Reshaping a nanobody against YafY

The surface we are looking at is a patch of beta strands and neighboring loops on YafY, a putative DNA-binding transcriptional regulator from Acetobacteraceae. Here, hydrophobic side chains lie among glutamates and arginines, and a nanobody covers them.

The target sequence: MKIEIGKPSLPPVSITEIKQDFLMRYAGTKGESERRITVNGLNGEQLPNGEIRILTIKAFCHERNSPRSFKASSVKELIVPETGEVVTDILKWFREQEQ

The starting nanobody: QVQLVETGGGLVQPGGSLRLSCTASGFTLSDYYARWVRQAPGKGLEWLSGIFRSGTTTTYADSVKGRFTISRDNAKNTLYLQMNSLQPDDTAVYFCAALDFSSGRSPGGRRAKDYWGQGTQVTVSS

Co-folded model of the target and the binder:
Amino acid sequence: MKIEIGKPSLPPVSITEIKQDFLMRYAGTKGESERRITVNGLNGEQLPNGEIRILTIKAFCHERNSPRSFKASSVKELIVPETGEVVTDILKWFREQEQ
Amino acid sequence: QVQLVETGGGLVQPGGSLRLSCTASGFTLSDYYARWVRQAPGKGLEWLSGIFRSGTTTTYADSVKGRFTISRDNAKNTLYLQMNSLQPDDTAVYFCAALDFSSGRSPGGRRAKDYWGQGTQVTVSS
Repeated sequence: MKIEIGKPSLPPVSITEIKQDFLMRYAGTKGESERRITVNGLNGEQLPNGEIRILTIKAFCHERNSPRSFKASSVKELIVPETGEVVTDILKWFREQEQ
Repeated sequence: QVQLVETGGGLVQPGGSLRLSCTASGFTLSDYYARWVRQAPGKGLEWLSGIFRSGTTTTYADSVKGRFTISRDNAKNTLYLQMNSLQPDDTAVYFCAALDFSSGRSPGGRRAKDYWGQGTQVTVSS
């Protein structure tokens, strides 16, 4: 008989009512690809120090012509087409746009 | 030395077409995110179109979608903008720009510098 006590899960975070096009280089299971995506949501979790870690980017993928969920850890490049800005912290970037 | 040079501007009547060229020297254009931007008299910069590293992913501002086409000839190290159905409000100086990824924004770093051409004037008038 084996008894395992798991760790408590972290509080989930969902960010909605956002919209932005990005050019993305993404390392999927079939290799790297370039995508144009329209991001409309982020999912993540709140860390014990209060910071939010984004785990999933929800977006419309124009190459696939469909909604997709992308693993944030698999994003290699994320570029704002209009400005050429390279985005390394997508939540912080969205927060800066509201100011 | 690193340089981008735009050519192909000029005077054209409404409904006309022009093709702009942007030739890069001192670096390989296909290693960069390349884009076209314009500035109309008395206005700020307006992004028009971009082409991602592989050349298969392109994007357009709504204001030019369907009328303008971005392309790139890697053998000539040259970016193009084909402009059709031109209207007077397309009158502007047109610039090409290329993003240097080697200096991208990250913790402890900053995006270095876009490379910009000097621009080419496009005037749409009857």

Numbering runs sequentially along each chain, with no antibody scheme. Every structure and binding effect here is a model's prediction, and none is an experimental finding.

At the start, the binder's Tyr33 in CDR1 and Phe52 in CDR2 share the target's Leu23 and Ile79. Tyr33 and the framework's Trp47 hydrogen-bond to the backbone of target Pro81, while binder Ser54 bonds to target Glu34. Each variant is built on, and compared with, the best design so far, which we call the working design.

We begin with leucine in place of both Phe52 and Phe101, and glycine in place of Ser106. Predicted affinity falls sharply. The two rings normally reach target residues including Leu23, Glu77 and Ile79, and the variant cannot be placed reliably. Lost aromatic surface is a plausible cause, but the replacements are not separated.

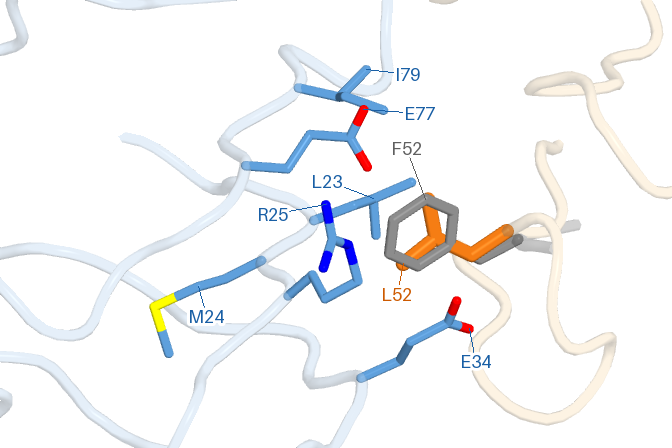
Leucine in place of Phe52 near target Leu23, Met24 and Ile79, with the old side chain gray, the new one orange and target residues blue. In every panel, a dashed line is a polar contact in that particular model; a bond that most other predictions lack is treated as absent in the text.

Next comes isoleucine in place of Tyr33, aspartate in place of Gly104 and glutamine in place of Pro107. The calculation strongly disfavors this, and no dependable pose emerges. The two CDR3 positions have little contact to lose, so suspicion falls on isoleucine, which cannot reproduce tyrosine's hydrogen bond to target Pro81.

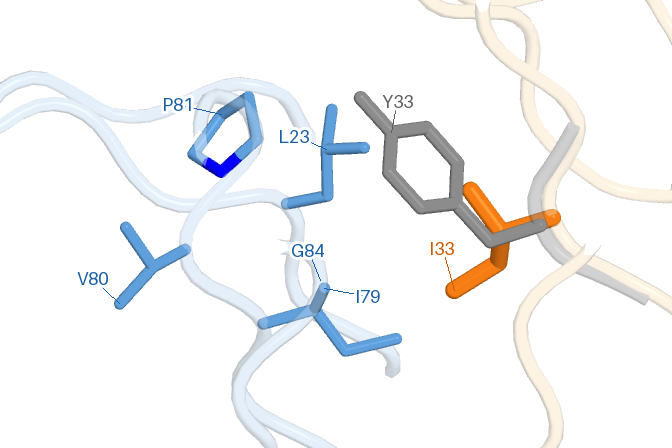
Isoleucine in place of Tyr33, overlaid on the earlier pose near target Leu23, Ile79 and Pro81.

With lysine in place of Arg53 and tyrosine in place of both Arg105 and Ser106, the predicted effect is negative. Arg53 forms a salt bridge with target Glu77, while the other two only graze the surface. The variant's placement is too uncertain for contacts to explain the result.

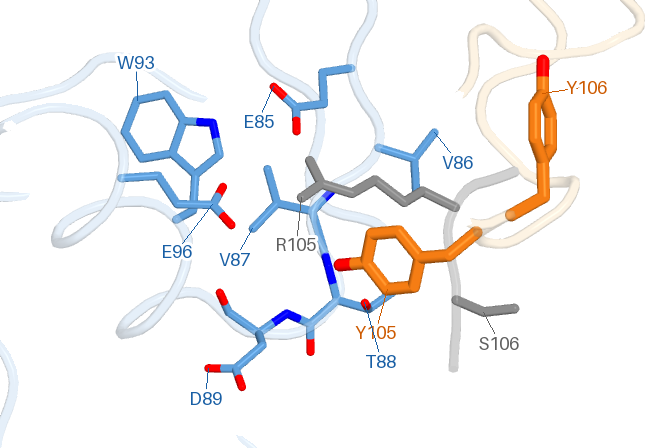
Tyrosines in place of Arg105 and Ser106, overlaid on the earlier pose near target Glu85, Thr88 and Glu96.

Now take valine in place of Thr57, in CDR2. Predicted affinity rises. Threonine only brushes the target, whereas valine settles against its Glu34, Arg35 and Arg36. Exchanging a hydroxyl for a methyl probably suits the hydrocarbon stems of those charged residues. In CDR3, Gly108 and Arg110 also gain backbone hydrogen bonds to target Glu96 and Val86, respectively. This becomes the working design.

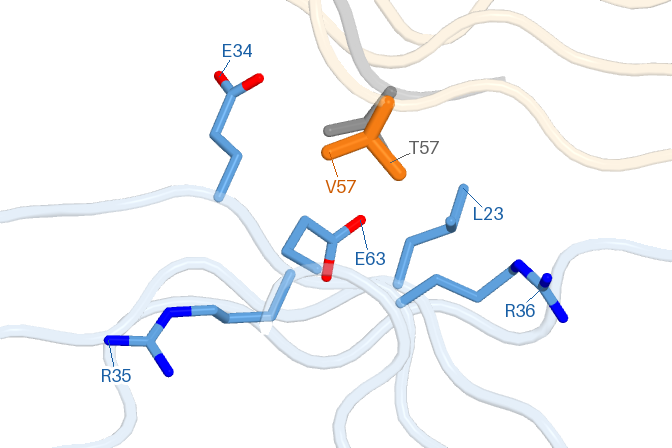
Valine in place of Thr57 beside target Glu34, Arg35 and Arg36.

Leucine in place of Phe52, on its own, is strongly disfavored by the calculation. The ring spans target Leu23, Met24, Glu34 and Ile79, and with leucine no convincing pose is found. Hydrophobicity alone is apparently insufficient, and the patch seems to need a broad, flat side chain.

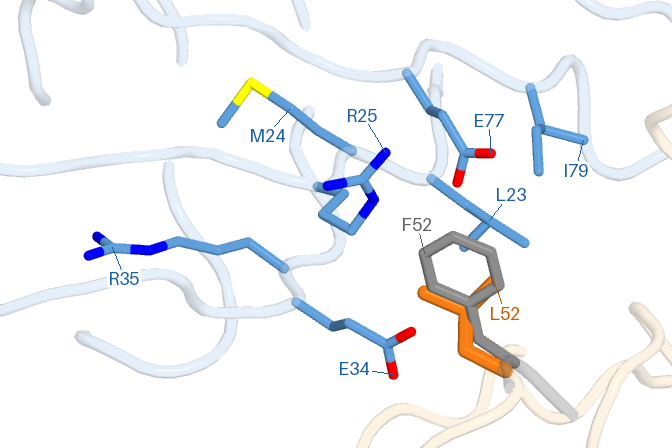
Leucine in place of Phe52 among target Leu23, Met24, Glu34 and Ile79.

In CDR3, tyrosine in place of Arg111 leaves predicted affinity about the same. Arginine scarcely reaches target Thr83 and tyrosine finds no lasting partner, so little is gained or lost. We keep arginine.

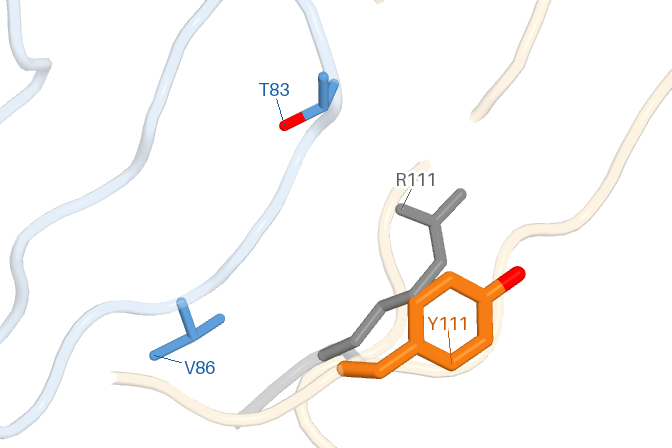
Tyrosine in place of Arg111 near target Thr83 and Val86.

For threonine in place of Arg111, the predicted effect is neutral too. Threonine makes no stable contact. The bond from binder Gly108 to target Glu96 disappears, suggesting that it contributes little. The working design stands.

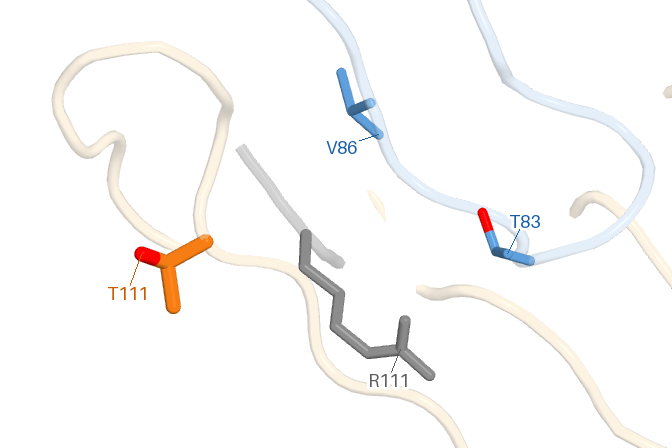
Threonine in place of Arg111 near target Thr83 and Val86.

Consider proline in place of Phe52, lysine in place of Ser54 and asparagine in place of Gly109. Predicted affinity falls. Of the ring's target partners, proline retains only Glu34, and lysine keeps serine's backbone bond to that glutamate but loses the side-chain bond. Asparagine adds hydrogen bonds to target Thr88, apparently too little to compensate.

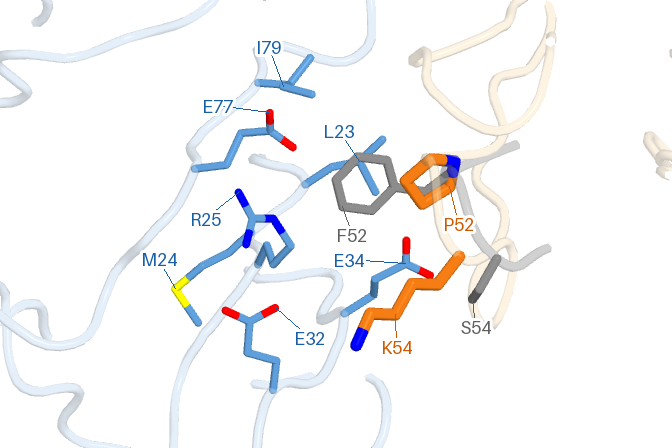
Proline in place of Phe52 and lysine in place of Ser54 near target Leu23, Glu34 and Ile79.

The next variant has tyrosine in place of Thr56, leucine in place of Val57 and lysine in place of Pro107. The predicted effect is strongly negative. In the working design, Val57 rests on the target strand from Glu34 to Arg36, and Pro107 meets target Glu96. Larger side chains might crowd CDR2, but without a trustworthy pose that remains a guess.

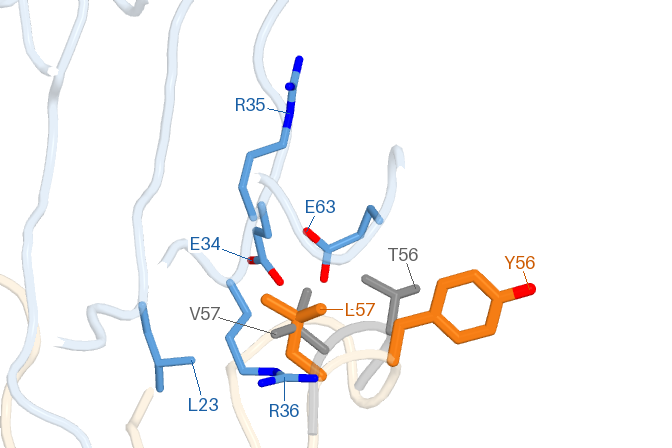
Leucine in place of Val57 and tyrosine in place of Thr56 beside target Glu34, Arg35 and Arg36.

Put asparagine in place of Phe52, lysine in place of Ser54 and arginine in place of Pro107, and predicted affinity falls steeply. The model settles on no clear arrangement. A small polar amide is probably poor cover for target Leu23 and Ile79, though serine's hydroxyl bond to target Glu34 is removed as well.

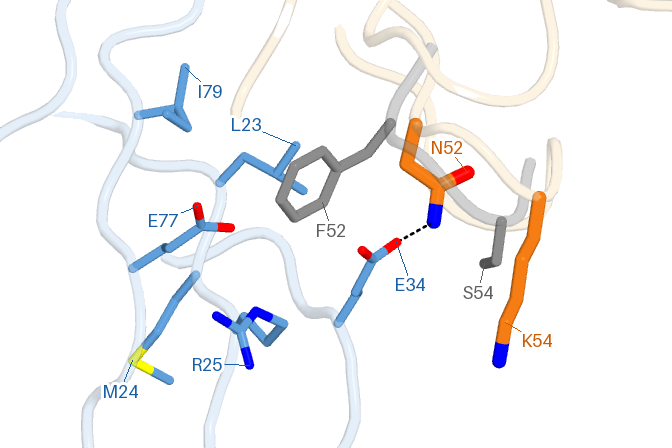
Asparagine in place of Phe52 and lysine in place of Ser54 near target Leu23, Glu34 and Ile79.

Tryptophan in place of Thr59, in CDR2, is disfavored by the calculation. Threonine makes only light contact, while the indole lies against target Pro81 and Glu82. However, binder Trp47 loses both its packing and its hydrogen bond with Pro81. The new contact seems to displace a more valuable one.

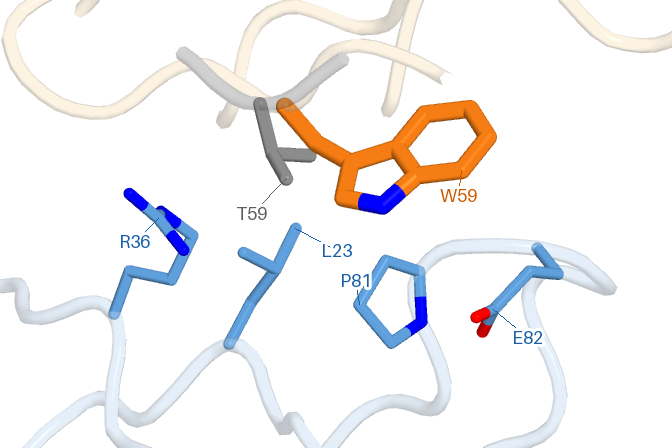
Tryptophan in place of Thr59 near target Pro81 and Glu82.

With proline in place of Arg111, predicted affinity is essentially unchanged. Proline meets target Glu85, but the backbone bonds from binder Gly108 and Arg110 are lost. These changes may cancel or may all be minor, and proline is not carried forward.

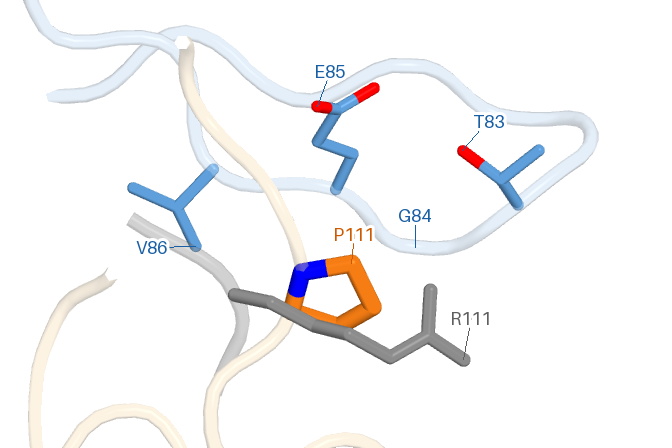
Proline in place of Arg111 beside target Thr83, Glu85 and Val86.

We turn to leucine in place of Phe52, glycine in place of Ser106 and tyrosine in place of Arg110. The calculation heavily disfavors the set and gives no reliable pose. In the working design, Ser106 bonds to target Glu85 and Arg110 to target Val86, but we have seen that leucine at 52 suffices for a large predicted loss.

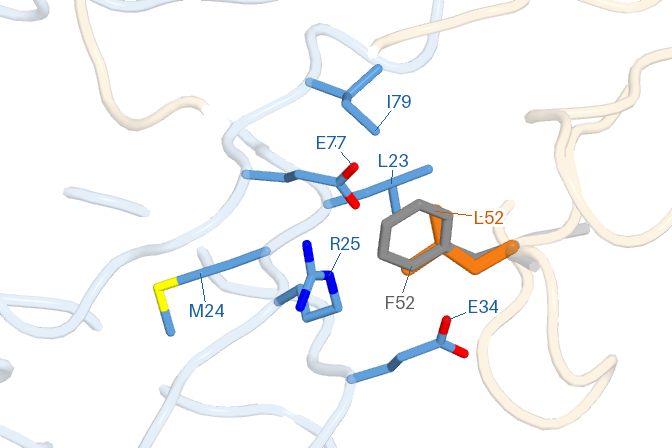
Leucine in place of Phe52 near target Leu23, Arg25 and Ile79.

Methionine in place of Ala34, leucine in place of Phe52 and serine in place of Gly109 have a large negative predicted effect. The binder shifts, leaving leucine skimming the surface and the other two without stable contacts. Its Arg53 gains a salt bridge to target Glu34, but its Tyr33 and Arg35 lose their bonds to the target backbone. Phe52 may therefore help position the whole interface.

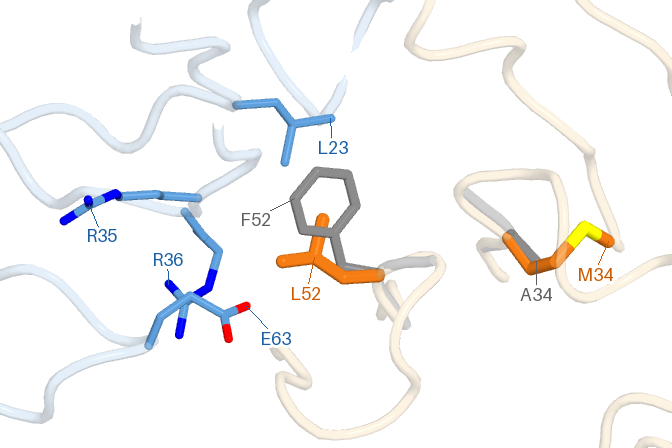
Leucine in place of Phe52 and methionine in place of Ala34, with the old binder overlaid on the new pose by target Leu23, Arg35 and Arg36.

Another variant combines leucine in place of Phe52, tyrosine in place of Pro107 and phenylalanine in place of Arg111. Predicted affinity falls a long way, and the binding geometry is unresolved. Pro107's contact with target Glu96 may matter, but the simplest reading is that aromatics in CDR3 cannot make up for the missing CDR2 ring.

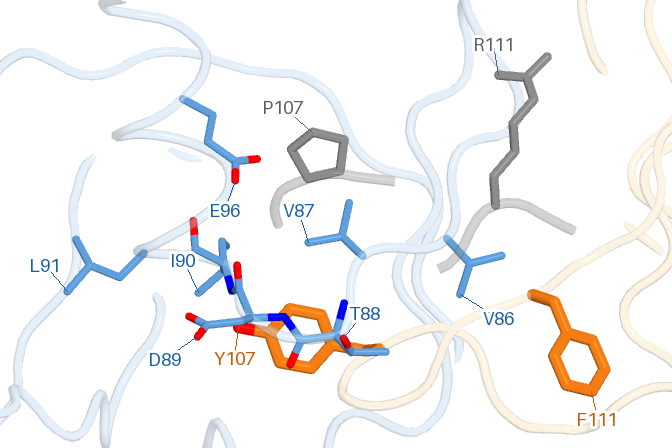
Tyrosine in place of Pro107 and phenylalanine in place of Arg111, overlaid on the earlier pose near target Val86, Thr88 and Glu96.

Now we have phenylalanine in place of Leu29 and leucine in place of both Arg53 and Phe101. This is favored by the calculation. Position 53 gives up its salt bridge with target Glu77, but also removes a positive charge near target Arg25 and gains a backbone bond to target Glu34. Leu101 fits against target Glu77 and Ile79, where the working design's phenylalanine has only a glancing contact. Position 29 stays off the interface.

Elsewhere, binder Thr58 gains a backbone bond to target Arg36, while the binder's Arg35, Gly108 and Arg110 lose hydrogen bonds. Reduced repulsion and closer packing could explain the gain, though no single replacement can take the credit. All three join Val57 in the working design.

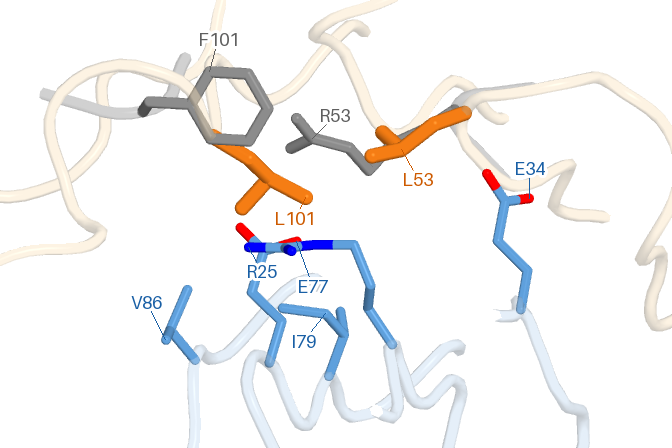
Leucines in place of Arg53 and Phe101 near target Arg25, Glu34, Glu77 and Ile79.

With phenylalanine in place of Leu53, serine in place of Gly55 and threonine in place of Arg105, the predicted effect is strongly negative. The new ring contacts target Arg25 and Glu34, while binder Phe52 loses touch with Arg25. Serine finds no partner, and threonine removes a like charge near Arg25. Competition between rings or loss of glycine's flexibility might contribute, but the contacts do not explain so large a drop.

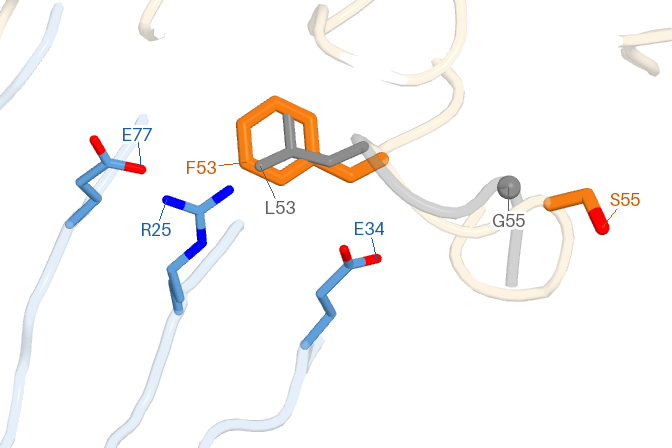
Phenylalanine in place of Leu53 and serine in place of Gly55 near target Arg25, Glu34 and Glu77.

Alanine in place of Phe52, phenylalanine in place of Leu53 and threonine in place of Ser54 are together strongly disfavored. Threonine preserves the bonds to target Glu34, and the new ring reaches target Arg25, Glu34 and Ile79. Alanine, however, gives up target Leu23 and Met24, so a ring one position along appears to be no substitute.

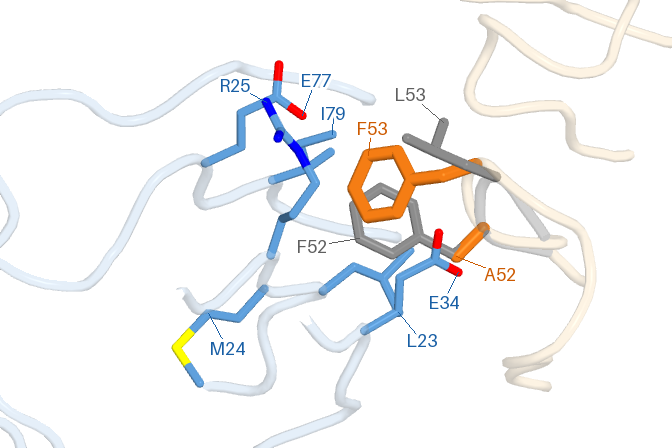
Alanine in place of Phe52 and phenylalanine in place of Leu53 near target Leu23, Arg25 and Ile79.

Take aspartate in place of Leu53, tyrosine in place of Leu101 and asparagine in place of Arg105. Predicted affinity falls sharply. Tyrosine keeps leucine's partners, and asparagine bonds to target Glu77. Aspartate forms a salt bridge with target Arg25, but it also brings a negative charge close to target Glu34 and loses the backbone bond there. That penalty may outweigh the new pairings.

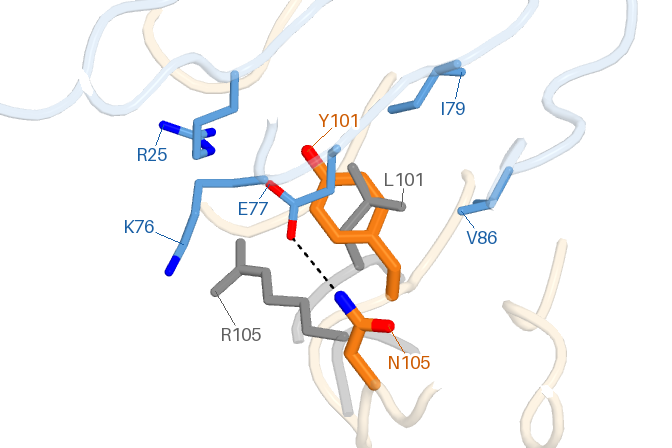
Tyrosine in place of Leu101 and asparagine in place of Arg105 near target Arg25, Glu77 and Ile79.

The best design overall thus carries Phe29, Leu53, Val57 and Leu101. The calculation favors it far above the starting nanobody, with moderate confidence in the modelled interface.

Its sequence: QVQLVETGGGLVQPGGSLRLSCTASGFTFSDYYARWVRQAPGKGLEWLSGIFLSGTVTTYADSVKGRFTISRDNAKNTLYLQMNSLQPDDTAVYFCAALDLSSGRSPGGRRAKDYWGQGTQVTVSS

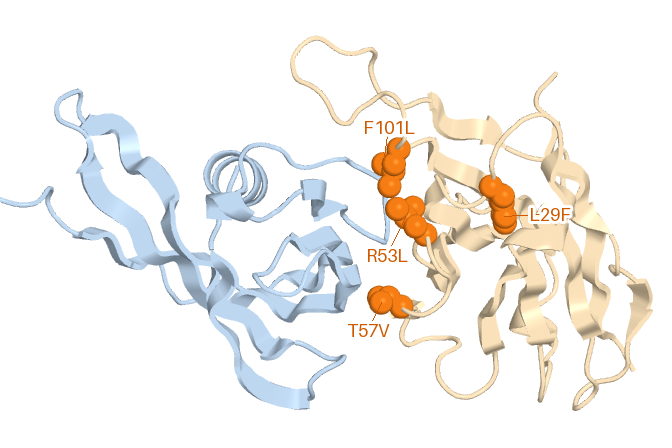
The final complex, with the target pale blue, the binder pale orange and side chains that differ from the start as orange spheres.

So what does this target want? The predictions favor phenylalanine at binder position 52, covering target Leu23, Met24 and Ile79, since every variant without it fares worse. They favor a compact hydrophobic valine at 57, against the target strand from Glu34 to Arg36. The favored designs also keep the aromatic hydrogen-bond donors Tyr33 and Trp47 at target Pro81, and the small hydroxyl side chain of Ser54 at target Glu34, although none of these three is tested alone. Leucines at 53 and 101 are favored as a package with Phe29, while position 111 is indifferent to the replacements tried.

The predictions argue against bulk at 59 that disturbs Trp47 and, less directly, against a ring or a charge at 53. With the target's Arg25 and Glu34 both nearby, a charge of either sign at that position risks repulsion.